# Antibody Fv mutations against an Hpt domain from Rubinisphaera

The site on this Rubinisphaera Hpt domain protein posed a problem of mixed chemistry. Its largely helical surface set methionines and branched hydrocarbon side chains among glutamates and arginines, so a binder had to cover greasy patches without stranding the charges beside them.

Target sequence: MDAGKQEDIMSNQRPSNTAPVLDKEAALLRMGGDEEILAMLGEAFLEDVPQLMDDLQKAVSDDDAKQVHYNAHKVKGLAANFDARATCEVAAELEQTAKRGDTSQAARLADQLKFEVDQLQAAIRQDVIQHG

Starting antibody Fv: VH: QVQLKESGPGLVAPSQSLSITCTVSGFSVSSRVFHWVRQPPGKGLEWLGIIIPNGSTFYDSALMSRLSISKDNSKSQVFLKMNSLQSTDTAMYYCASSLSSSSIRMAYWGQGTLVTVSA VL: DVLMTQTPLSLPVSLGDQASISCRSSQIYLYSEGLNSPEWYLQKPGQSPKLLIYKSSNRASGVPDRFSGSGSGTDFTLKISGVEAEDLGVYYCFQMRLYSSTFGGGTQLEIK

All structures and binding changes came from computational scoring of predicted interfaces, not from measurement. Numbering runs sequentially along each chain rather than following an antibody scheme.

## Heavy-chain P53Y + S101L + S102V + light-chain L35E

Heavy-chain Pro53 rested on target Met31, while Ser101 and Ser102 grazed the target loop around Asp34. Light-chain Leu35 covered target Ala39 and Met40.

The binder bearing these mutations was predicted to stick worse than the starting design, which was retained. No reliable pose emerged, leaving the cause uncertain, although a carboxylate seemed ill suited to Leu35's nonpolar patch.

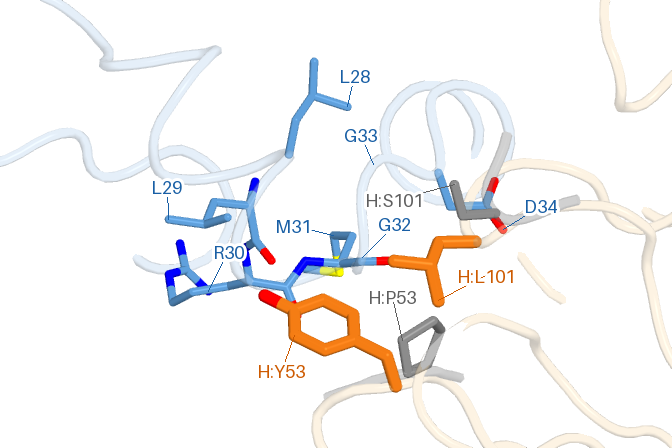
Heavy-chain P53Y + S101L are overlaid on the earlier pose near target Met31 through Asp34, with old side chains gray, new ones orange and target residues blue. Each close-up shows one of several predicted models, with close polar atoms joined by dashes; the text goes by what most predictions agree on, which may be fewer bonds.

## Heavy-chain P53K + light-chain L30K

Heavy-chain Pro53 lay against target Met31, and light-chain Leu30 made a backbone hydrogen bond with target Glu43.

Predicted binding was enhanced, making this variant the best design so far. In a shifted pose, heavy-chain Lys53 hydrogen-bonded to the backbone of target Gly32. Light-chain Lys30 kept the Glu43 bond and added a salt bridge to target Glu47. Either lysine may have helped by reaching polar partners that a hydrocarbon side chain could not satisfy.

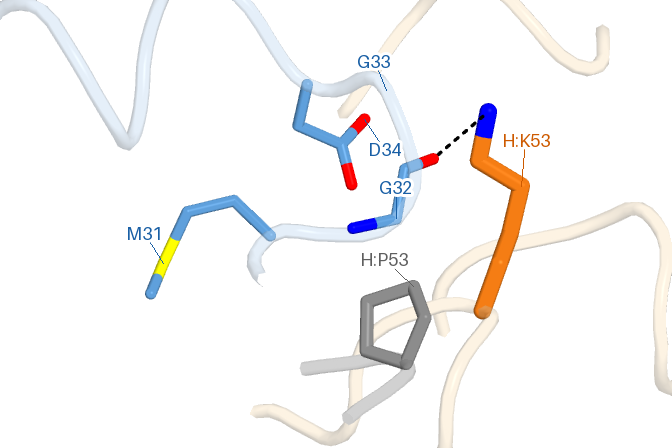
Heavy-chain P53K is shown beside target Met31, Gly32 and Asp34.

## Heavy-chain V33I + N54Q + S56E + light-chain Y99P

Heavy-chain Asn54 hydrogen-bonded to the backbone of target Arg30, a residue Ser56 only brushed. Heavy-chain Val33 and light-chain Tyr99 had no lasting contacts.

Carrying these mutations, the binder was predicted to be stronger, and all were kept. Heavy-chain Gln54 packed against target Arg30, Glu56 formed a salt bridge with it, and Phe58 settled onto target Met31 and Leu41. Heavy-chain Ile33 and light-chain Pro99 made only glancing contact. The charge pair and added nonpolar burial were plausible contributors.

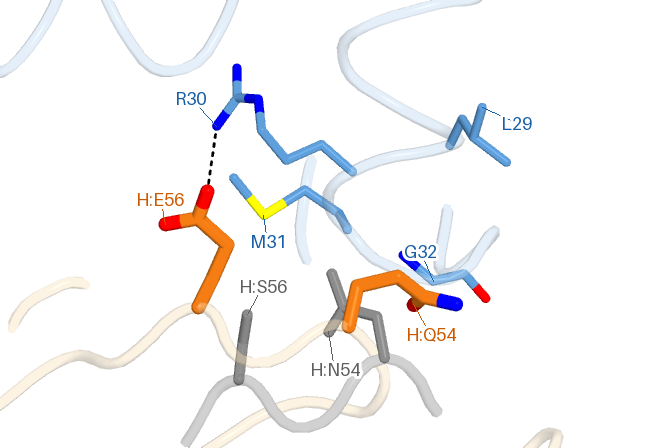
Heavy-chain N54Q + S56E are shown with target Arg30 and Met31.

## Heavy-chain S101Y + light-chain Y29Q + Y31E + L35Y

Heavy-chain Ser101 skimmed target Asp34. Light-chain Tyr29 touched target Met40 and Glu43, Tyr31 covered Glu43, Leu46 and Ile129, and Leu35 lay across Glu36, Ala39 and Met40.

This variant was modelled to stick far worse than the best design so far and was dropped. Light-chain Glu31 paired with target Arg125 and Tyr35 reached Glu43, but the old aromatic packing disappeared, as did light-chain Lys30's polar contacts. The new interactions apparently could not repay those losses.

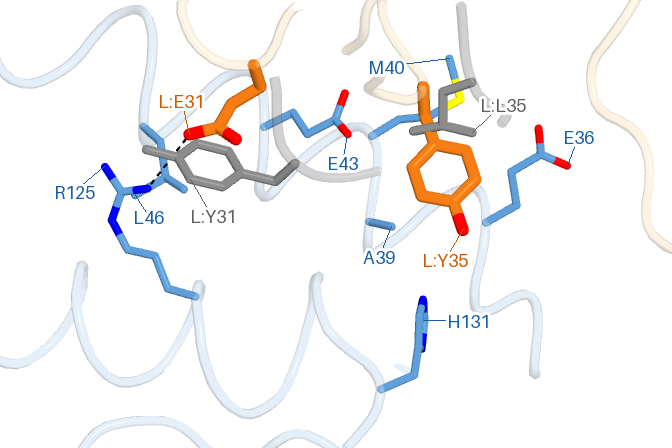
Light-chain L35Y + Y31E are shown near target Met40, Glu43, Leu46 and Arg125.

## Heavy-chain I52L + Q54G + E56F + light-chain E33D

Heavy-chain Ile52 packed against target Met31 and Ile37, while Gln54 and Glu56 engaged Arg30. Light-chain Glu33 had no steady partner.

Computed binding was diminished, so the mutations were discarded. Heavy-chain Leu52 preserved the packing, but Gly54 lost contact, and Phe56 touched target Arg30 without balancing its charge. Light-chain Lys30's salt bridge also broke, so weaker charge pairing was a likely cause.

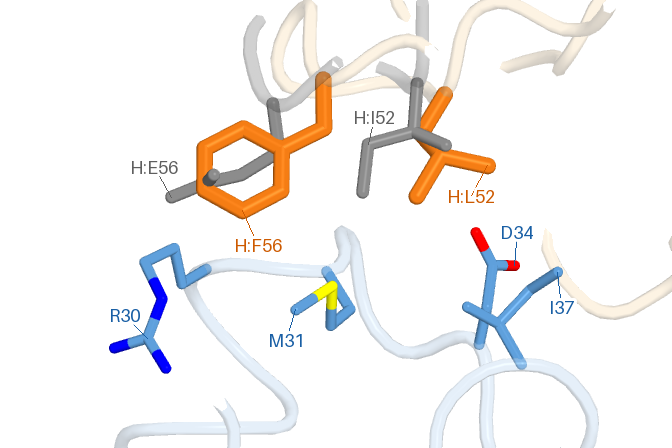
Heavy-chain I52L + E56F are shown with target Arg30, Met31 and Ile37.

## Heavy-chain F58Y + R105K

Heavy-chain Phe58 spanned target Met31 and Leu41, and Arg105 formed a salt bridge with target Glu36.

With these substitutions, the binder was expected to be weaker and was set aside. Heavy-chain Tyr58 retained only Leu41, and Lys105 lost its partner. Light-chain Lys55 took over Glu36, while Lys30 released Glu47. The added hydroxyl or lysine's shorter reach may have spoiled the fit.

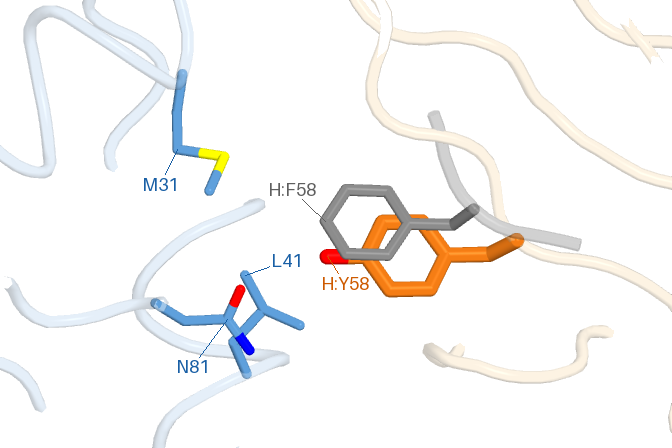
Heavy-chain F58Y is shown among target Met31, Leu41 and Asn81.

## Heavy-chain I33V + F58D + light-chain S32N + L98V

Heavy-chain Ile33 grazed target Asp34 and Ile37, and Phe58 covered Met31 and Leu41. Light-chain Ser32 hydrogen-bonded with target Glu43 and Ile129, while Leu98 touched Ile37, Met40 and Leu41.

The resulting binder was predicted to stick far worse and was not kept. Heavy-chain Asp58 made no stable contact, light-chain Asn32 lost target Ile129, and light-chain Val98 fell short of Ile37. Uncovering the hydrophobic patch probably contributed.

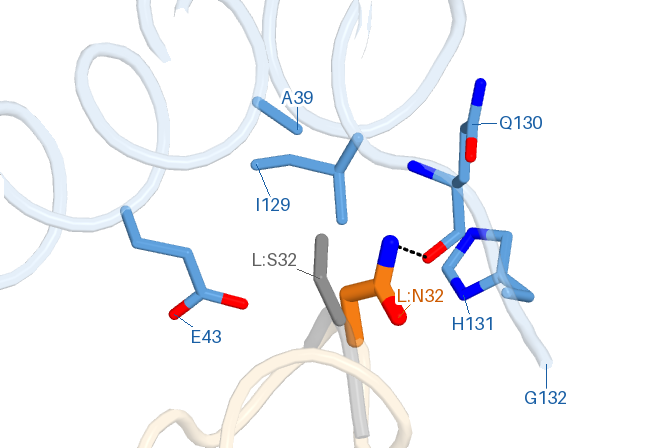
Light-chain S32N is shown near target Glu43 and Ile129.

## Light-chain Y31E + K55R + L98V + P99R

Light-chain Tyr31 covered target Glu43, Leu46 and Ile129, and Leu98 covered Ile37, Met40 and Leu41. Light-chain Lys55 and Pro99 skimmed target Glu36 and Ala44, respectively.

Modelled binding was greatly diminished, and the variant was dropped. The pose moved, with light-chain Arg55 bridging to target Glu36 and Arg99 to Glu47 and Asp48. However, light-chain Glu31 found no partner and Val98 left Ile37 and Leu41. Exposed salt bridges seemed a poor exchange for nonpolar packing.

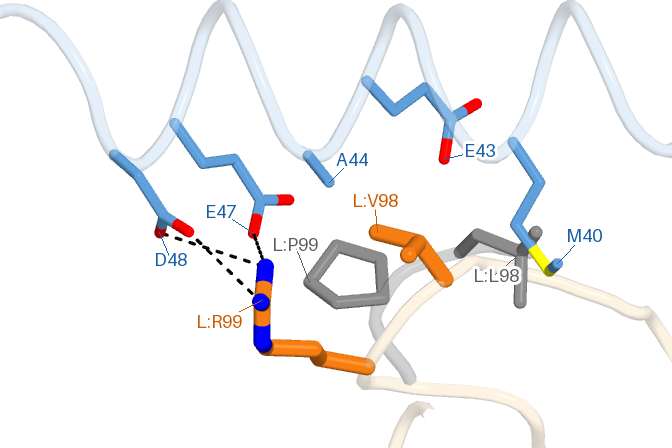
Light-chain L98V + P99R are shown with target Met40, Glu43, Glu47 and Asp48, the old binder overlaid on the new pose.

## Heavy-chain Q54D + light-chain K30L

Heavy-chain Gln54 leaned on target Arg30. Light-chain Lys30 bonded with target Glu43 and Glu47.

Carrying this pair, the binder was predicted to be much weaker and was discarded. Heavy-chain Asp54 touched Arg30 without forming a salt bridge, and light-chain Leu30 merely brushed Glu43. Losing the positive charge beside these glutamates was a likely cost.

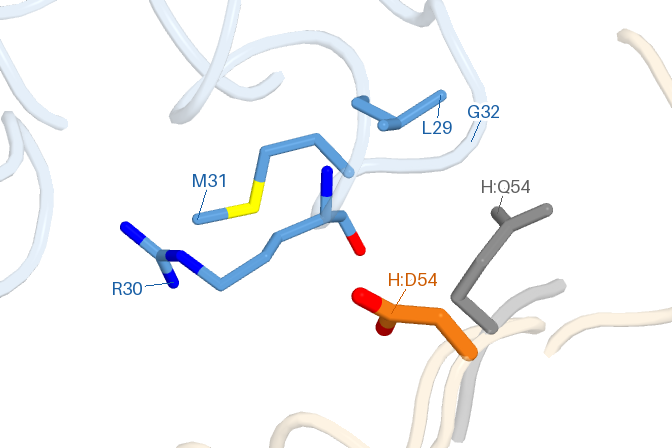
Heavy-chain Q54D is shown beside target Arg30.

## Light-chain Y31G + K55T

Light-chain Tyr31 lay over target Glu43, Leu46 and Ile129, whereas Lys55 scarcely reached Glu36.

The binder bearing both mutations was computed to stick far worse, leaving the best design so far unchanged. Light-chain Gly31 only grazed Glu43 and Thr55 made no steady contact. Light-chain Lys30 lost both glutamates, although Arg97 picked up Glu47. The tyrosine ring may have braced its loop as well as covering the target.

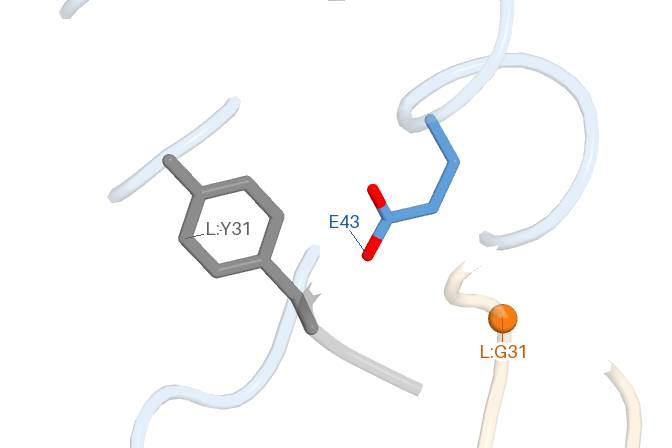
Light-chain Y31G is shown by target Glu43, the old binder overlaid on the new pose.

## Heavy-chain Q54R + light-chain Y31I

Heavy-chain Gln54 touched target Arg30. Light-chain Tyr31 combined its packing with a backbone hydrogen bond to target Glu43.

Predicted binding was diminished, and neither mutation was retained. Heavy-chain Arg54 packed against target Leu29 and Arg30, bringing like charges together. Light-chain Ile31 held only target Ile129, and Lys30 again lost its partners. Hydrophobicity alone seemed insufficient to replace the ring.

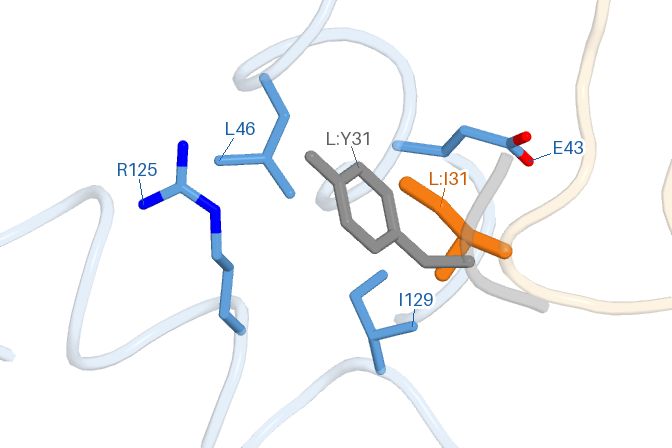
Light-chain Y31I is shown with target Glu43, Leu46 and Ile129.

## Heavy-chain F34V + I52L

Heavy-chain Phe34 had no steady target contact, while Ile52 sat against target Met31 and Ile37.

Carrying these mutations, the binder was expected to be stronger and became the best design so far. Heavy-chain Val34 stayed off the target and Leu52 kept the same partners, while light-chain Ser32 gained packing on target Glu43 and a hydrogen bond to the Gln130 backbone. Contacts at the mutated positions did not explain the gain.

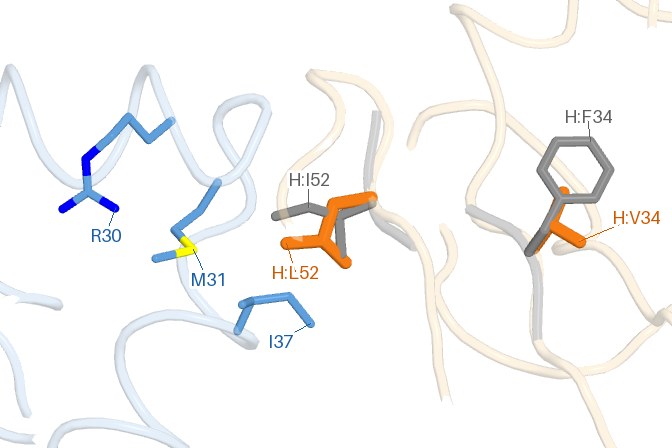
Heavy-chain I52L + F34V are shown with target Met31 and Ile37.

## Light-chain S32T + R97I

Light-chain Ser32 hydrogen-bonded with target Glu43 and Gln130, and Arg97 brushed target Met40.

This binder was modelled to stick far worse and was dropped. Light-chain Thr32 kept Glu43 and touched Ala39 but lost Gln130, while Ile97 made no lasting contact. Crowding by the extra methyl, or less positive charge near an acidic surface, might have contributed, but the contacts left the size of the loss unexplained.

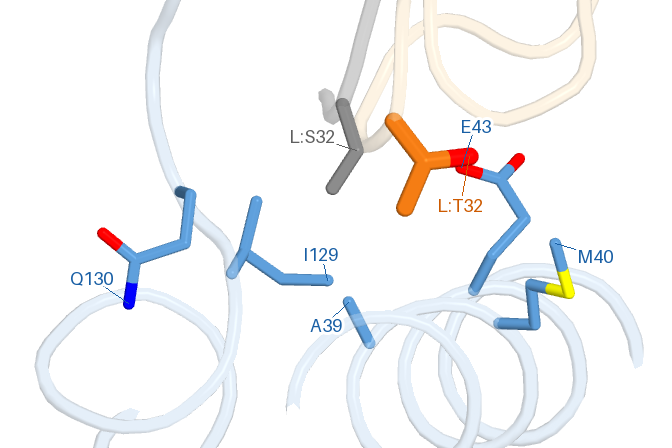
Light-chain S32T is shown with target Ala39, Glu43 and Gln130.

## Heavy-chain E56A + light-chain L98P

Heavy-chain Glu56 paired with target Arg30, and light-chain Leu98 covered target Ile37, Met40 and Leu41.

Computed binding was sharply diminished, so this pair was discarded. Heavy-chain Ala56 could not form the salt bridge, and light-chain Pro98 reached only Met40. Lost charge pairing and lost burial probably both mattered.

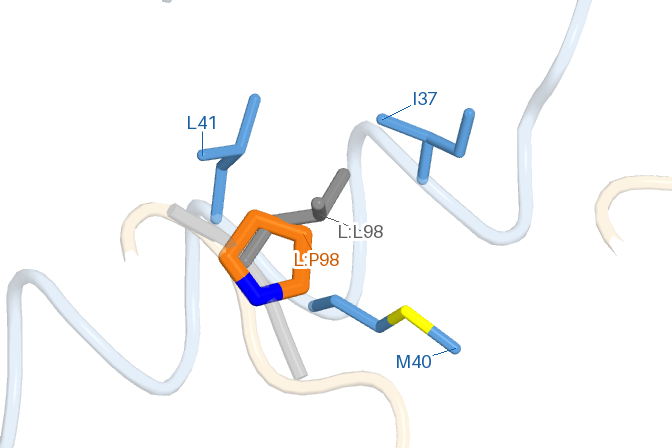
Light-chain L98P is shown against target Ile37, Met40 and Leu41.

## The final design and what the predictions favored

The best design carried heavy-chain V33I + F34V + I52L + P53K + N54Q + S56E and light-chain L30K + Y99P. It had a confidently modelled interface and was predicted to bind far better than the start.

Final sequence: VH: QVQLKESGPGLVAPSQSLSITCTVSGFSVSSRIVHWVRQPPGKGLEWLGIILKQGETFYDSALMSRLSISKDNSKSQVFLKMNSLQSTDTAMYYCASSLSSSSIRMAYWGQGTLVTVSA VL: DVLMTQTPLSLPVSLGDQASISCRSSQIYKYSEGLNSPEWYLQKPGQSPKLLIYKSSNRASGVPDRFSGSGSGTDFTLKISGVEAEDLGVYYCFQMRLPSSTFGGGTQLEIK

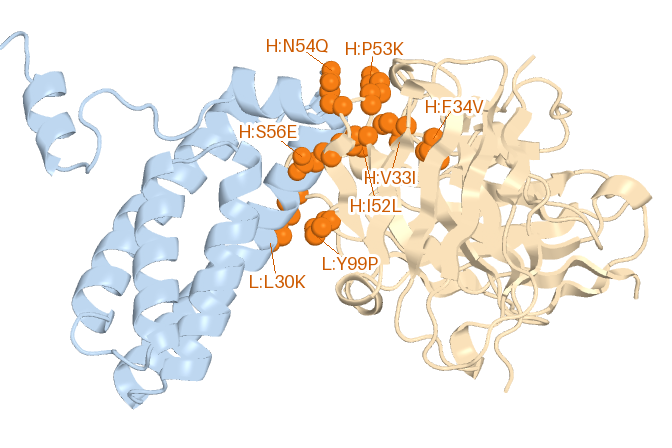
The whole final complex shows the target in pale blue and the binder in pale orange, with side chains that differ from the start as orange spheres.

No mutation was tested alone, so preferences at single positions remained inferences. The predictions favored substantial nonpolar side chains over target Met31, Ile37, Met40 and Leu41, supplied by heavy-chain Leu52, Phe58 and Ile104 and light-chain Leu35, Met96 and Leu98. Around target Glu43, they favored aromatic rings at light-chain 29 and 31, the latter also covering Leu46 and Ile129, and a small hydrogen-bonding serine at light-chain 32.

At the edges they favored matched charges: heavy-chain Glu56 with target Arg30, heavy-chain Lys53 with Asp34, heavy-chain Arg105 with Glu36, and light-chain Lys30 with Glu47. They argued against replacing light-chain Tyr31, shortening light-chain Leu98, putting acids over the hydrophobic patch, or giving up packing to gain new salt bridges.